Side-chain choices in a minibinder for a MerR family regulator

A tryptophan in a loop is the landmark of the binding site on this target, a MerR family transcriptional regulator from Pseudomonadota. Beside it, a helix presents a patch of valines flanked by a histidine and a glutamate, while another helical stretch adds acidic side chains. The binder is a helical miniprotein of 84 residues. All structures and binding effects described here are computed, and none has been tested by experiment.

Target sequence: MSEYTALIHGVVVEENVDLNLIELCRASHAPVEQIHVWVVEGVLEPEGQTPTEWRFRGPSLRRARLAVRLTRDLDVNAAGVALALDLMDEIAGLRAKLQHLAVHEIDA

Starting binder sequence: MREYFEVMRRMTLRERVLARLGLHGFMREMRAQGIGDEGFDAFFDEHFEEVRLAVAPYVPSEEALEEFRESLRELVRFYIEVHR

Structure prediction before any mutation:
């Protein structure tokens, strides 16, 4: 079973994106200033040296949309959003490891 | 800033939490001492040794360390700017 789907079943998120800063702002409905803060806090990890060169790939749109929700709906500041997402990533990683072990045990 | 994030991804969750606390503590101390733009580089360089020790397991060469150092300097400057 996909734990990621169960964890986000109330929100459809897009994976495997490749967006520049303007595209990310539009898709996530977050202002540029908020995206900048999220980059410095580690919520988002763009490739590129300057904001005009930034490419947001992989789960960046999903993370930005969740960060918007945490900020808006739960009043979590940007540092707290970063911490929350780190914890969610850790939980997801641990669950994937457990699922991998279960598959191997019944795969005989 | 890419080199900084590459190192952070290799760290454990506990190490990343401590690093985030360290970054915010550095910013608070800089403000408390009234360090402005002209004093930033000296203040950053004075406090980088602690960072170097913390990231040493993930930065195997002096070249990689220098790339990380400058990436972090850039990140902190940007942090100051976005919270100005």
């Amino acid at each position: 079973m996909s734990e990621y789907t169960a964890l986000i079943h109330g929100v459809v998120v897009e994976e495997n994106v490749d967006l520049n800063l303007i595209e990310l702002c539009r898709a996530s409905h977050a202002p540029v200033e908020q995206i900048h803060v999220w980059v410095v806090e580690g919520v988002l990890e763009p490739e590129g040296q300057t904001p005009t060169e930034w490419r947001f790939r992989g789960p960046s749109l999903r993370r930005a949309r969740l960060a918007v929700r945490l900020t808006r709906d739960l009043d979590v500041n940007a540092a707290g959003v970063a911490l929350a997402l780190d914890l969610m990533d850790e939980i997801a990683g641990l669950r994937a490891k457990l699922q991998h072990l279960a598959v191997h045990e019944i795969d005989a | 800033m890419r080199e900084y994030f590459e190192v952070m991804r290799r760290m454990t969750l506990r190490e990343r939490v401590l690093a985030r606390l360290g970054l915010h503590g550095f910013m608070r101390e800089m403000r408390a001492q009234g360090i402005g733009d002209e004093g930033f580089d000296a203040f950053f360089d004075e406090h980088f040794e602690e960072v170097r020790l913390a990231v040493a397991p993930y930065v195997p060469s002096e070249e990689a360390l220098e790339e990380f150092r400058e990436s972090l300097r850039e990140l902190v400057r940007f942090y100051i700017e976005v919270h100005r």

At the start, binder Met1 rests against target Trp54. In binder helix 1, Phe5 lies on target Val39 and Glu45, and Arg9 pairs with Glu45. Helix 2 brings Leu13, Arg20 and His24 to the target's other acidic residues, and helix 4 covers the valine patch with Leu75, Phe78, Tyr79, Val82 and His83. This design is the initial running best. Every mutation is in the binder, and each candidate is made from the running best and compared with it.

The first candidate carries Met1→Leu and is predicted to bind more weakly. Methionine at the binder's N terminus touches target Trp54, whereas the leucine variant cannot be placed reliably. A shorter, branched side chain may follow the indole surface less easily.

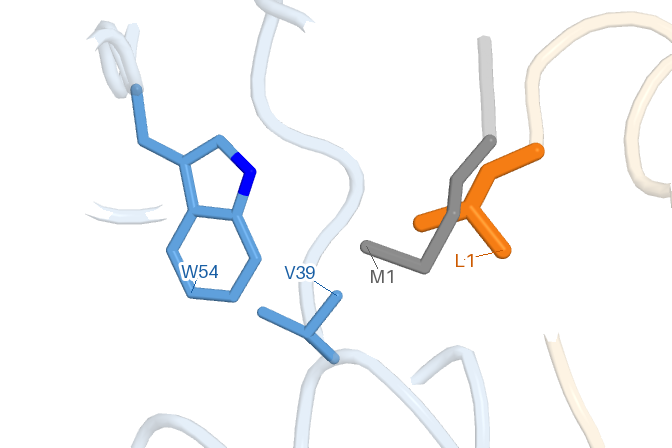
Met1→Leu beside target Val39 and Trp54, with the old side chain in gray, the new one in orange and target residues in blue. In every panel, a dashed line is a polar contact in that particular model; the discussion ignores those that don't recur across predictions.

Val82→Ile, in helix 4, leaves predicted binding about the same. Both residues lie against target His36 and Val37, so the position appears to accept another β-branched side chain without profiting from the extra carbon. Val82 stays.

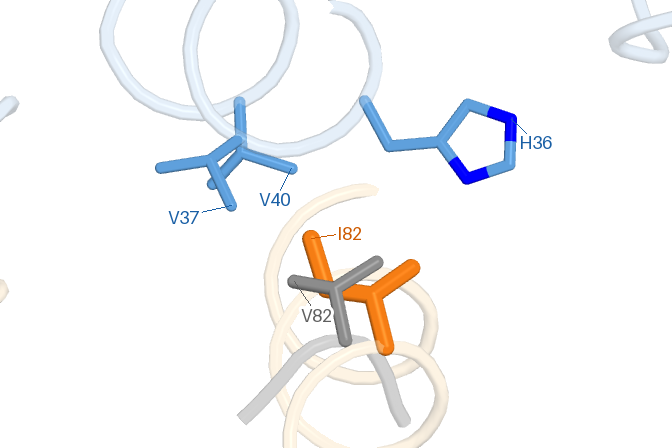
Val82→Ile with target His36, Val37 and Val40.

Combining Glu3→Ala, Leu13→Tyr and Phe78→Leu gives a candidate predicted to bind more weakly. Glu3 has no steady target partner, but Leu13 lies along target Asp86 and Glu90, and Phe78 meets target His36, Val40 and Trp54. Added bulk at 13 or the lost ring at 78 could be responsible, and no dependable complex is available to decide between them.

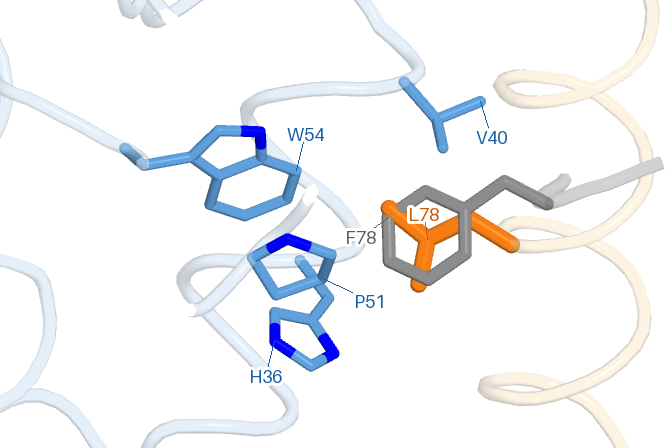
Phe78→Leu among target His36, Val40, Pro51 and Trp54.

With Leu13→Tyr, Val17→Leu and His24→Tyr, all in helix 2, the binder is predicted to bind much more weakly. Val17 only grazes target Leu83, while His24 hydrogen-bonds to target Glu41. The new contacts are uncertain, but three larger side chains may crowd this face and disrupt that bond.

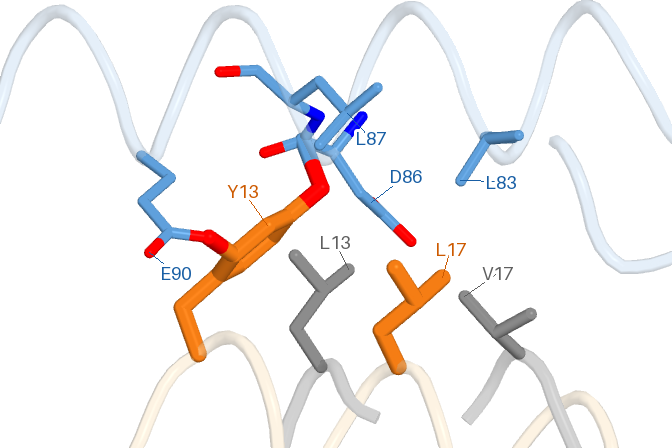
Leu13→Tyr and Val17→Leu opposite target Leu83, Asp86, Leu87 and Glu90.

The candidate with Phe5→Asp, His24→Val and Phe78→Met is predicted to bind far more weakly. It finds no clear binding position. Aspartate would put a negative charge where Phe5 touches target Glu45, and valine cannot supply the hydrogen bond to target Glu41. Either is a plausible cost, and the share of Met78 cannot be separated here.

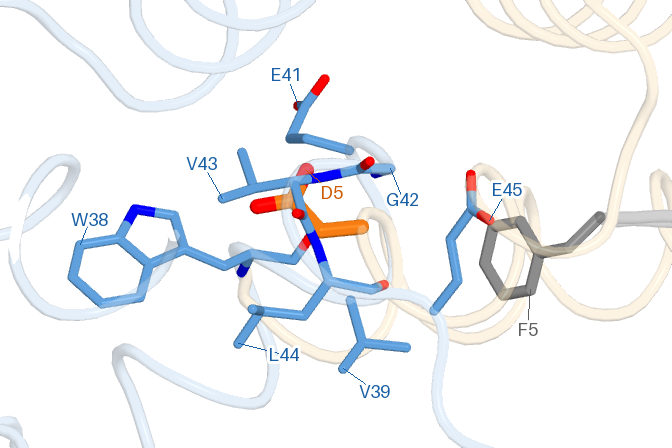
Phe5→Asp, laid onto the earlier design's pose, near target Val39, Glu41 and Glu45.

Phe78→Asp alone yields a design predicted to bind more weakly. The ring that spans target His36, Val40 and Trp54 gives way to a short carboxylate. Although the new arrangement is unresolved, burying a charge on so nonpolar a surface is likely to be costly.

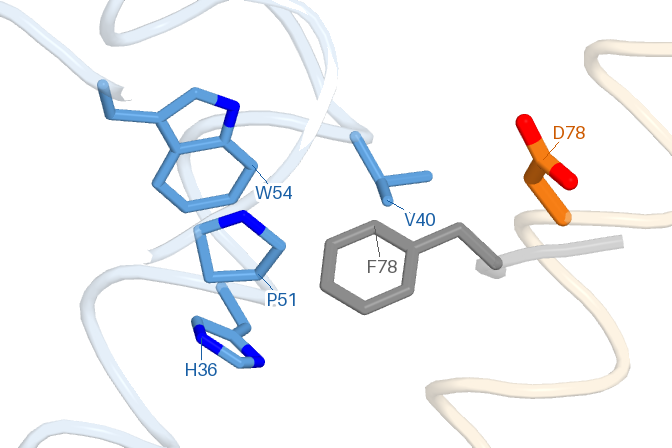
Phe78→Asp facing target His36, Val40, Pro51 and Trp54.

When Leu13→Phe is paired with Leu23→Gln, the candidate is predicted to bind much more weakly. An aromatic ring replaces the leucine lying on target Asp86 and Glu90, and an amide replaces the one that brushes target Val40. No trustworthy complex emerges. The ring may fit poorly, or glutamine may unsettle the packing of helix 2.

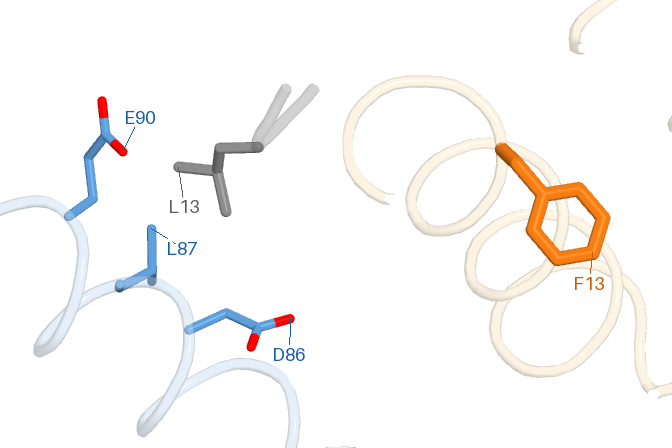
Leu13→Phe, superimposed on the earlier design's pose, with target Asp86, Leu87 and Glu90.

Met1→Leu, Glu29→Gln and Val82→Leu together make a binder predicted to bind far more weakly. Its placement is uncertain. Leu1 is already unfavorable alone, and Glu29 in helix 2 has no lasting target contact. Leucine at 82 may add to the loss, since it branches differently from the valine and isoleucine that fit against target His36 and Val37.

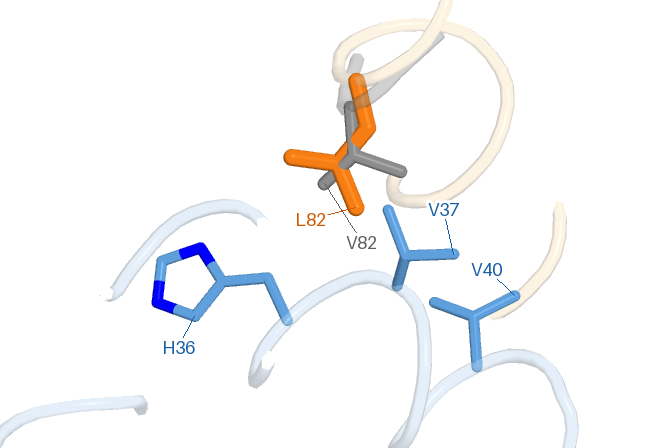
Val82→Leu next to target His36, Val37 and Val40.

The Leu75→Tyr candidate is predicted to bind much more weakly. Leucine in helix 4 makes a nonpolar contact with target Val40, and with tyrosine the complex is no longer well defined. One possibility is that the phenolic hydroxyl lands where it loses water without finding a hydrogen-bond partner.

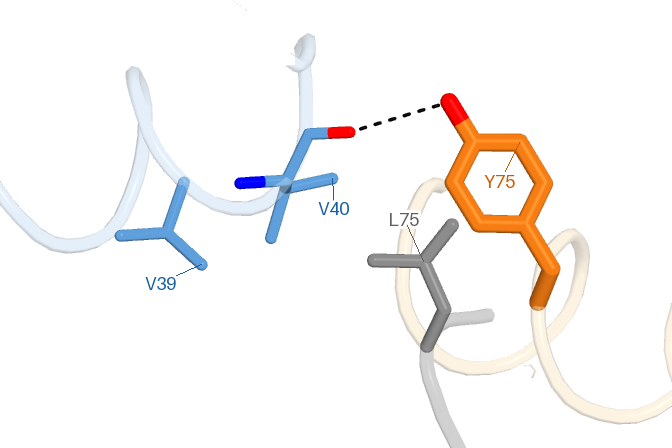
Leu75→Tyr beside target Val39 and Val40.

A candidate bearing Arg20→Gln, Glu74→Ala and Val82→Leu is predicted to bind far more weakly. Arg20 leans on target Ala82 and forms a salt bridge with Asp86, which neutral glutamine cannot reproduce. Glu74, in helix 4, has no regular target partner. The lost positive charge is a reasonable suspect, but binder Leu82 may also contribute, and the new contacts cannot be assigned.

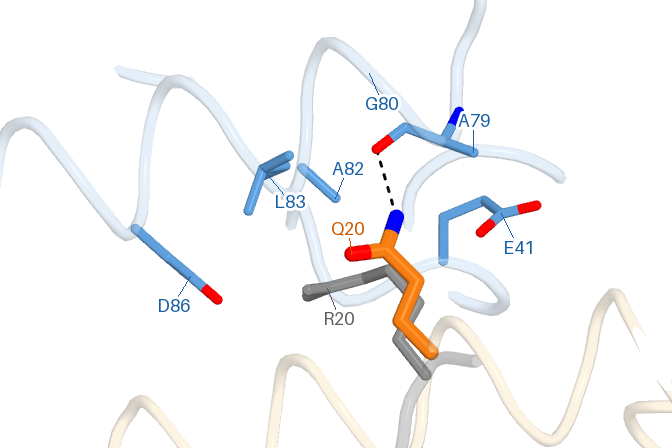
Arg20→Gln with target Glu41, Ala79, Ala82, Leu83 and Asp86.

With His24→Asn as its only mutation, the binder is predicted to bind much more weakly. Histidine hydrogen-bonds to target Glu41, while the asparagine variant does not settle convincingly on the target. Asparagine is also a donor, so the result suggests that reach and shape matter as well as polarity.

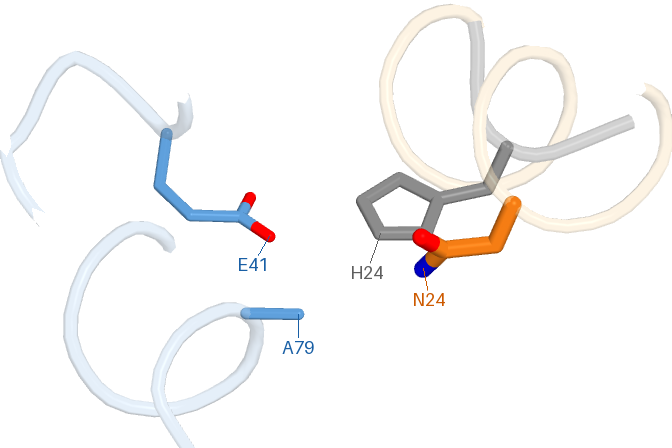
His24→Asn near target Glu41 and Ala79.

The combination of Met1→Phe, Leu23→Ile and Glu74→Ala is predicted to bind more weakly. Of the residues replaced, only Met1 makes a substantial contact, with target Trp54, and where the new side chains lie is uncertain. A phenyl ring can pair well with an indole, but it may be too rigid for this spot. Isoleucine, which suits a helix less well than leucine, could also be involved.

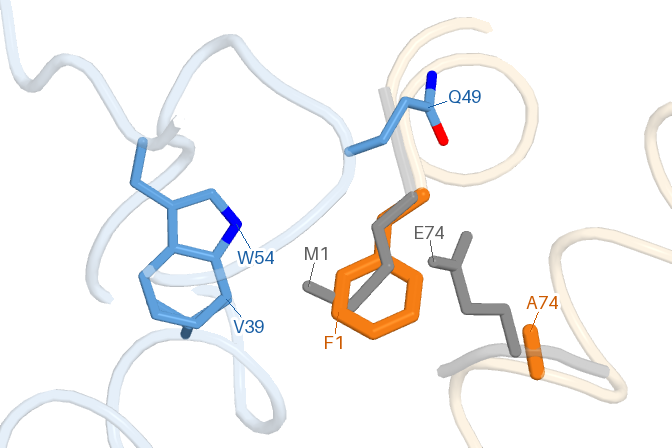
Met1→Phe and Glu74→Ala with target Val39, Gln49 and Trp54.

Arg20→Phe produces a candidate predicted to bind far more weakly. Its contacts are unclear, but a rigid, uncharged ring could at most replace the packing against target Ala82. It offers nothing in place of the salt bridge to target Asp86.

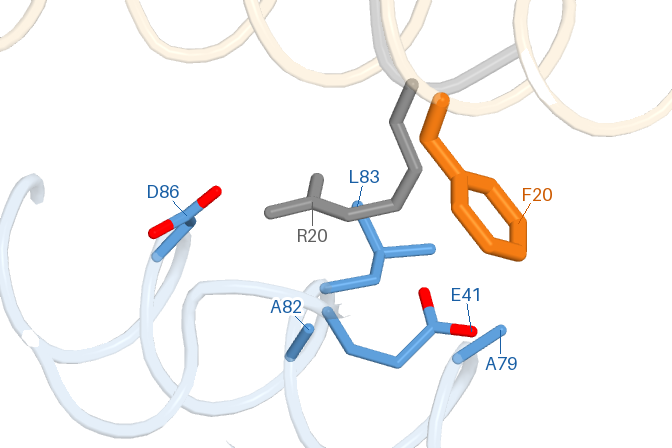
Arg20→Phe, overlaid on the earlier design's pose, facing target Ala82, Leu83 and Asp86.

After Arg20→Met, the binder is predicted to bind much more weakly, again without a well-defined complex. Methionine resembles the long, flexible stem of arginine but lacks its charged tip. Taken with the glutamine and phenylalanine candidates, this points to the ion pair with target Asp86 as the likely contribution of Arg20. The starting design remains the running best.

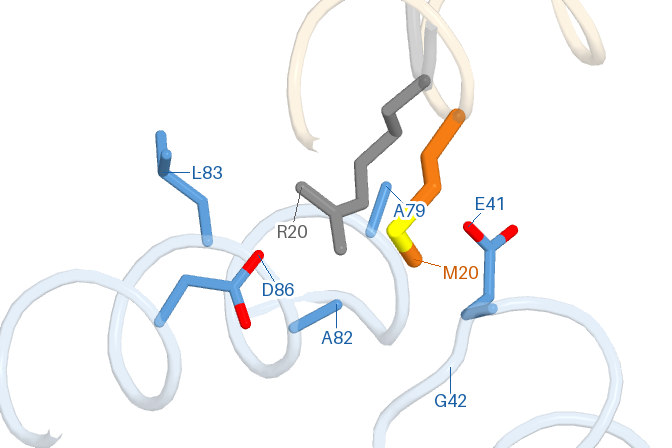
Arg20→Met, placed in the earlier design's pose, near target Ala79, Ala82, Leu83 and Asp86.

Phe78→Met by itself gives a candidate predicted to bind more tightly, and it becomes the running best. Methionine keeps the ring's contacts with target His36, Val40 and Trp54. Elsewhere, the backbone of binder Met1 gains a hydrogen bond to target Gln49, and binder Tyr79 now presses against target Glu41 as well as hydrogen-bonding to it. A flexible nonpolar side chain may let the neighboring residues settle closer. The earlier loss in the candidate that also carried Asp5 and Val24 therefore probably comes from one or both of those residues.

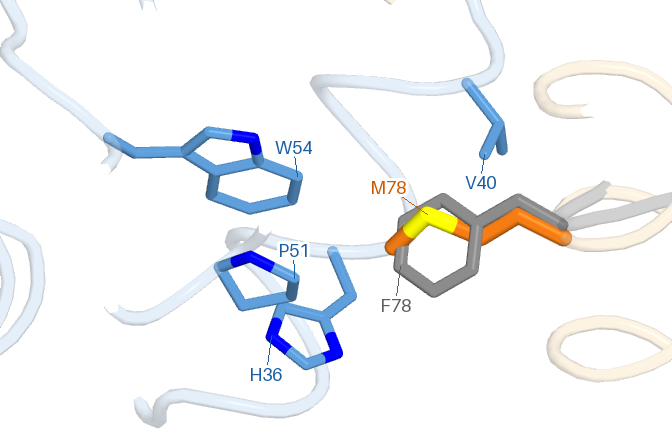
Phe78→Met against target His36, Val40, Pro51 and Trp54.

With Tyr79→Arg added to the Met78 design, the candidate is predicted to bind far more weakly. Tyrosine does two jobs, covering target Val40 and Glu41 and hydrogen-bonding to the latter. Arginine could in principle pair with the glutamate, but no reliable arrangement is found. Its charge seems a poor exchange for a broad ring beside the valine.

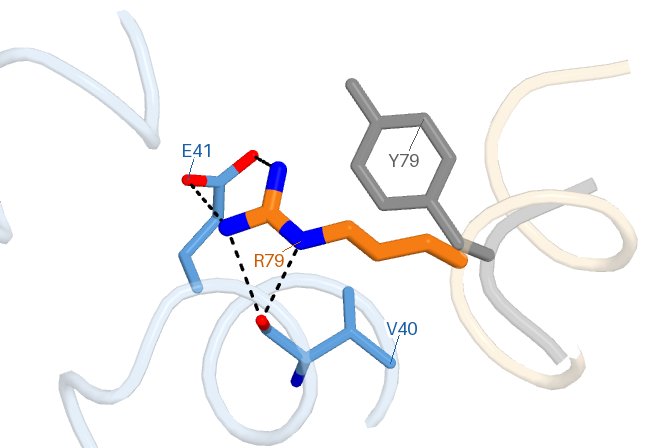
Tyr79→Arg beside target Val40 and Glu41.

The candidate carrying Arg2→Asn and Glu70→Arg is predicted to bind more tightly, and both mutations join Met78 in the running best. At the start of helix 1, Arg2 only skims target Gly48 and Gln49, whereas the shorter asparagine sits against Gly48. Binder Val82 also extends its contact to target Val40. Position 70, in helix 4, has no steady target partner before or after, although it could act through overall charge or the binder's fold. A closer fit to the loop is plausible, but neither mutation can be credited alone.

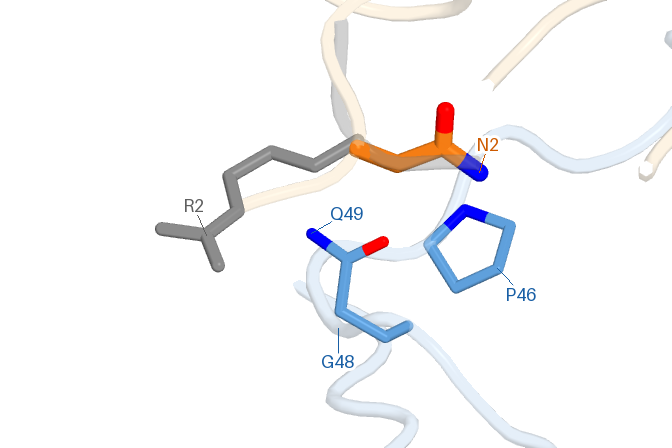
Arg2→Asn next to target Pro46, Gly48 and Gln49.

Met78→Phe, which restores the starting residue in this new setting, is predicted to make the design bind much more weakly. Here methionine lies on target Val40, Pro51 and Trp54, and phenylalanine touches all of these plus His36. The cost seems to fall elsewhere. The binder's Met1 backbone loses its hydrogen bond to target Gln49, Val82 leaves target Val40, and His83 trades a hydrogen bond with target Glu41 for contact with Val37. The stiffer ring may shift the binder enough to loosen these interactions, so Met78 stays.

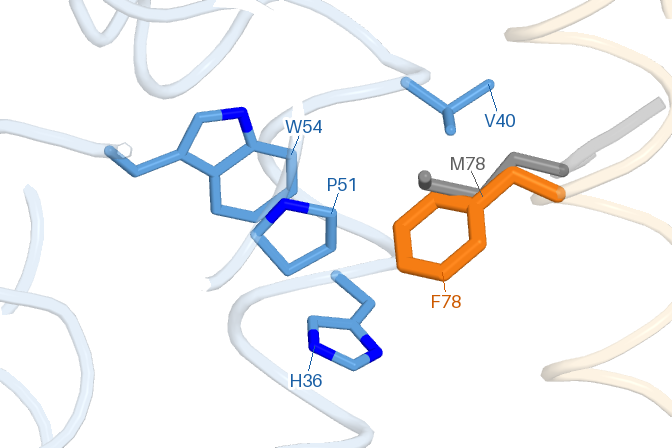
Met78→Phe among target His36, Val40, Pro51 and Trp54.

When Leu18→Gln, Leu75→Phe and Met78→Phe are made together, the candidate is predicted to bind far more tightly and becomes the running best. Leu75 by now only brushes target Val39 and Val40, whereas Phe75 rests on Val40. Phe78 again spans target His36, Val40, Pro51 and Trp54. Along the target loop, binder Met1 gains a backbone-to-backbone hydrogen bond with Gln49, binder Asn2 comes against that same residue, and binder Arg9 hydrogen-bonds to the backbone of Pro46. Arg20 gives up its contact with target Ala82 but keeps its salt bridge.

Since Phe78 alone is unfavorable in the same background, the gain depends on at least one of its companions. Positions 75 and 78 are about a helical turn apart, and the two rings may support each other over the valine patch. Position 18, in helix 2, makes no steady target contact as either residue, but an indirect effect cannot be excluded.

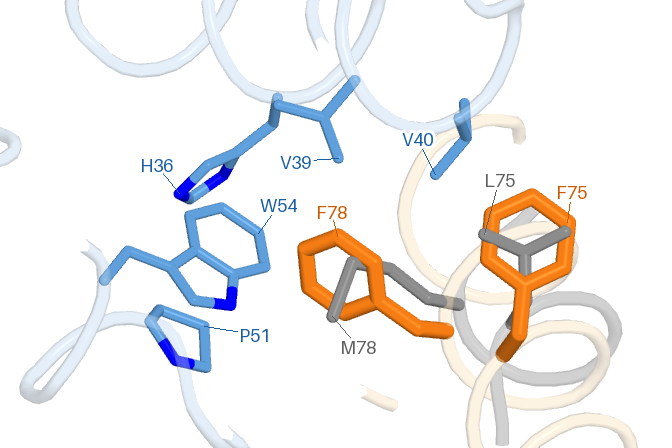
Leu75→Phe and Met78→Phe with target His36, Val39, Val40, Pro51 and Trp54.

This last candidate is the best overall. It has a confidently modeled interface and is predicted to bind far more tightly than the starting design, from which it differs by Arg2→Asn, Leu18→Gln, Glu70→Arg and Leu75→Phe.

Final binder sequence: MNEYFEVMRRMTLRERVQARLGLHGFMREMRAQGIGDEGFDAFFDEHFEEVRLAVAPYVPSEEALEEFRRSLREFVRFYIEVHR

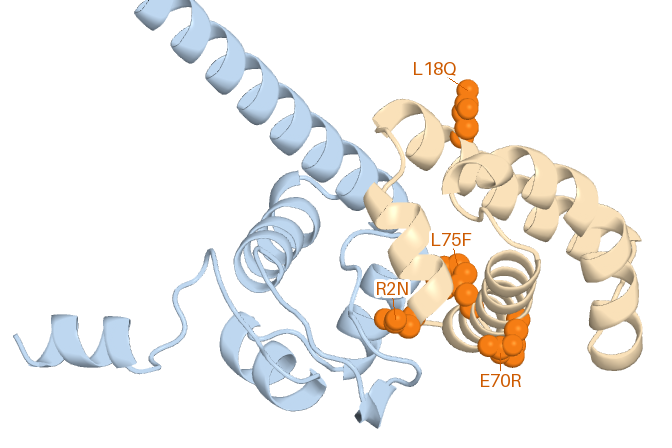
The whole final complex, with the target in pale blue, the binder in pale orange and the side chains that differ from the start as orange spheres.

Against this target, the predictions favor a nonpolar center over Val40 and Trp54, surrounded by well-placed polar contacts. Binder Phe75, Phe78, Tyr79 and Val82 form that center. Position 78 suits methionine in the designs with Leu18 and Leu75, while phenylalanine appears in the best design alongside Gln18 and Phe75, so these positions are best chosen together. Position 82 accepts valine or isoleucine. Along the target loop, the favored binder residues are a flexible Met1, a compact Asn2, Phe5 for packing and Arg9 for hydrogen bonds to the target backbone. The acidic residues call for specific partners: binder Arg20, joined by Arg16 in the final model, pairs with target Asp86, and binder His24, Tyr79 and His83 hydrogen-bond to target Glu41.

The predictions disfavor removing the charge at binder position 20, replacing His24, and introducing leucine at 1, tyrosine at 75, aspartate at 78 or arginine at 79. Aspartate at 5, an aromatic ring at 13 and leucine at 82 also look worth avoiding, though the evidence for these comes only from candidates with several mutations.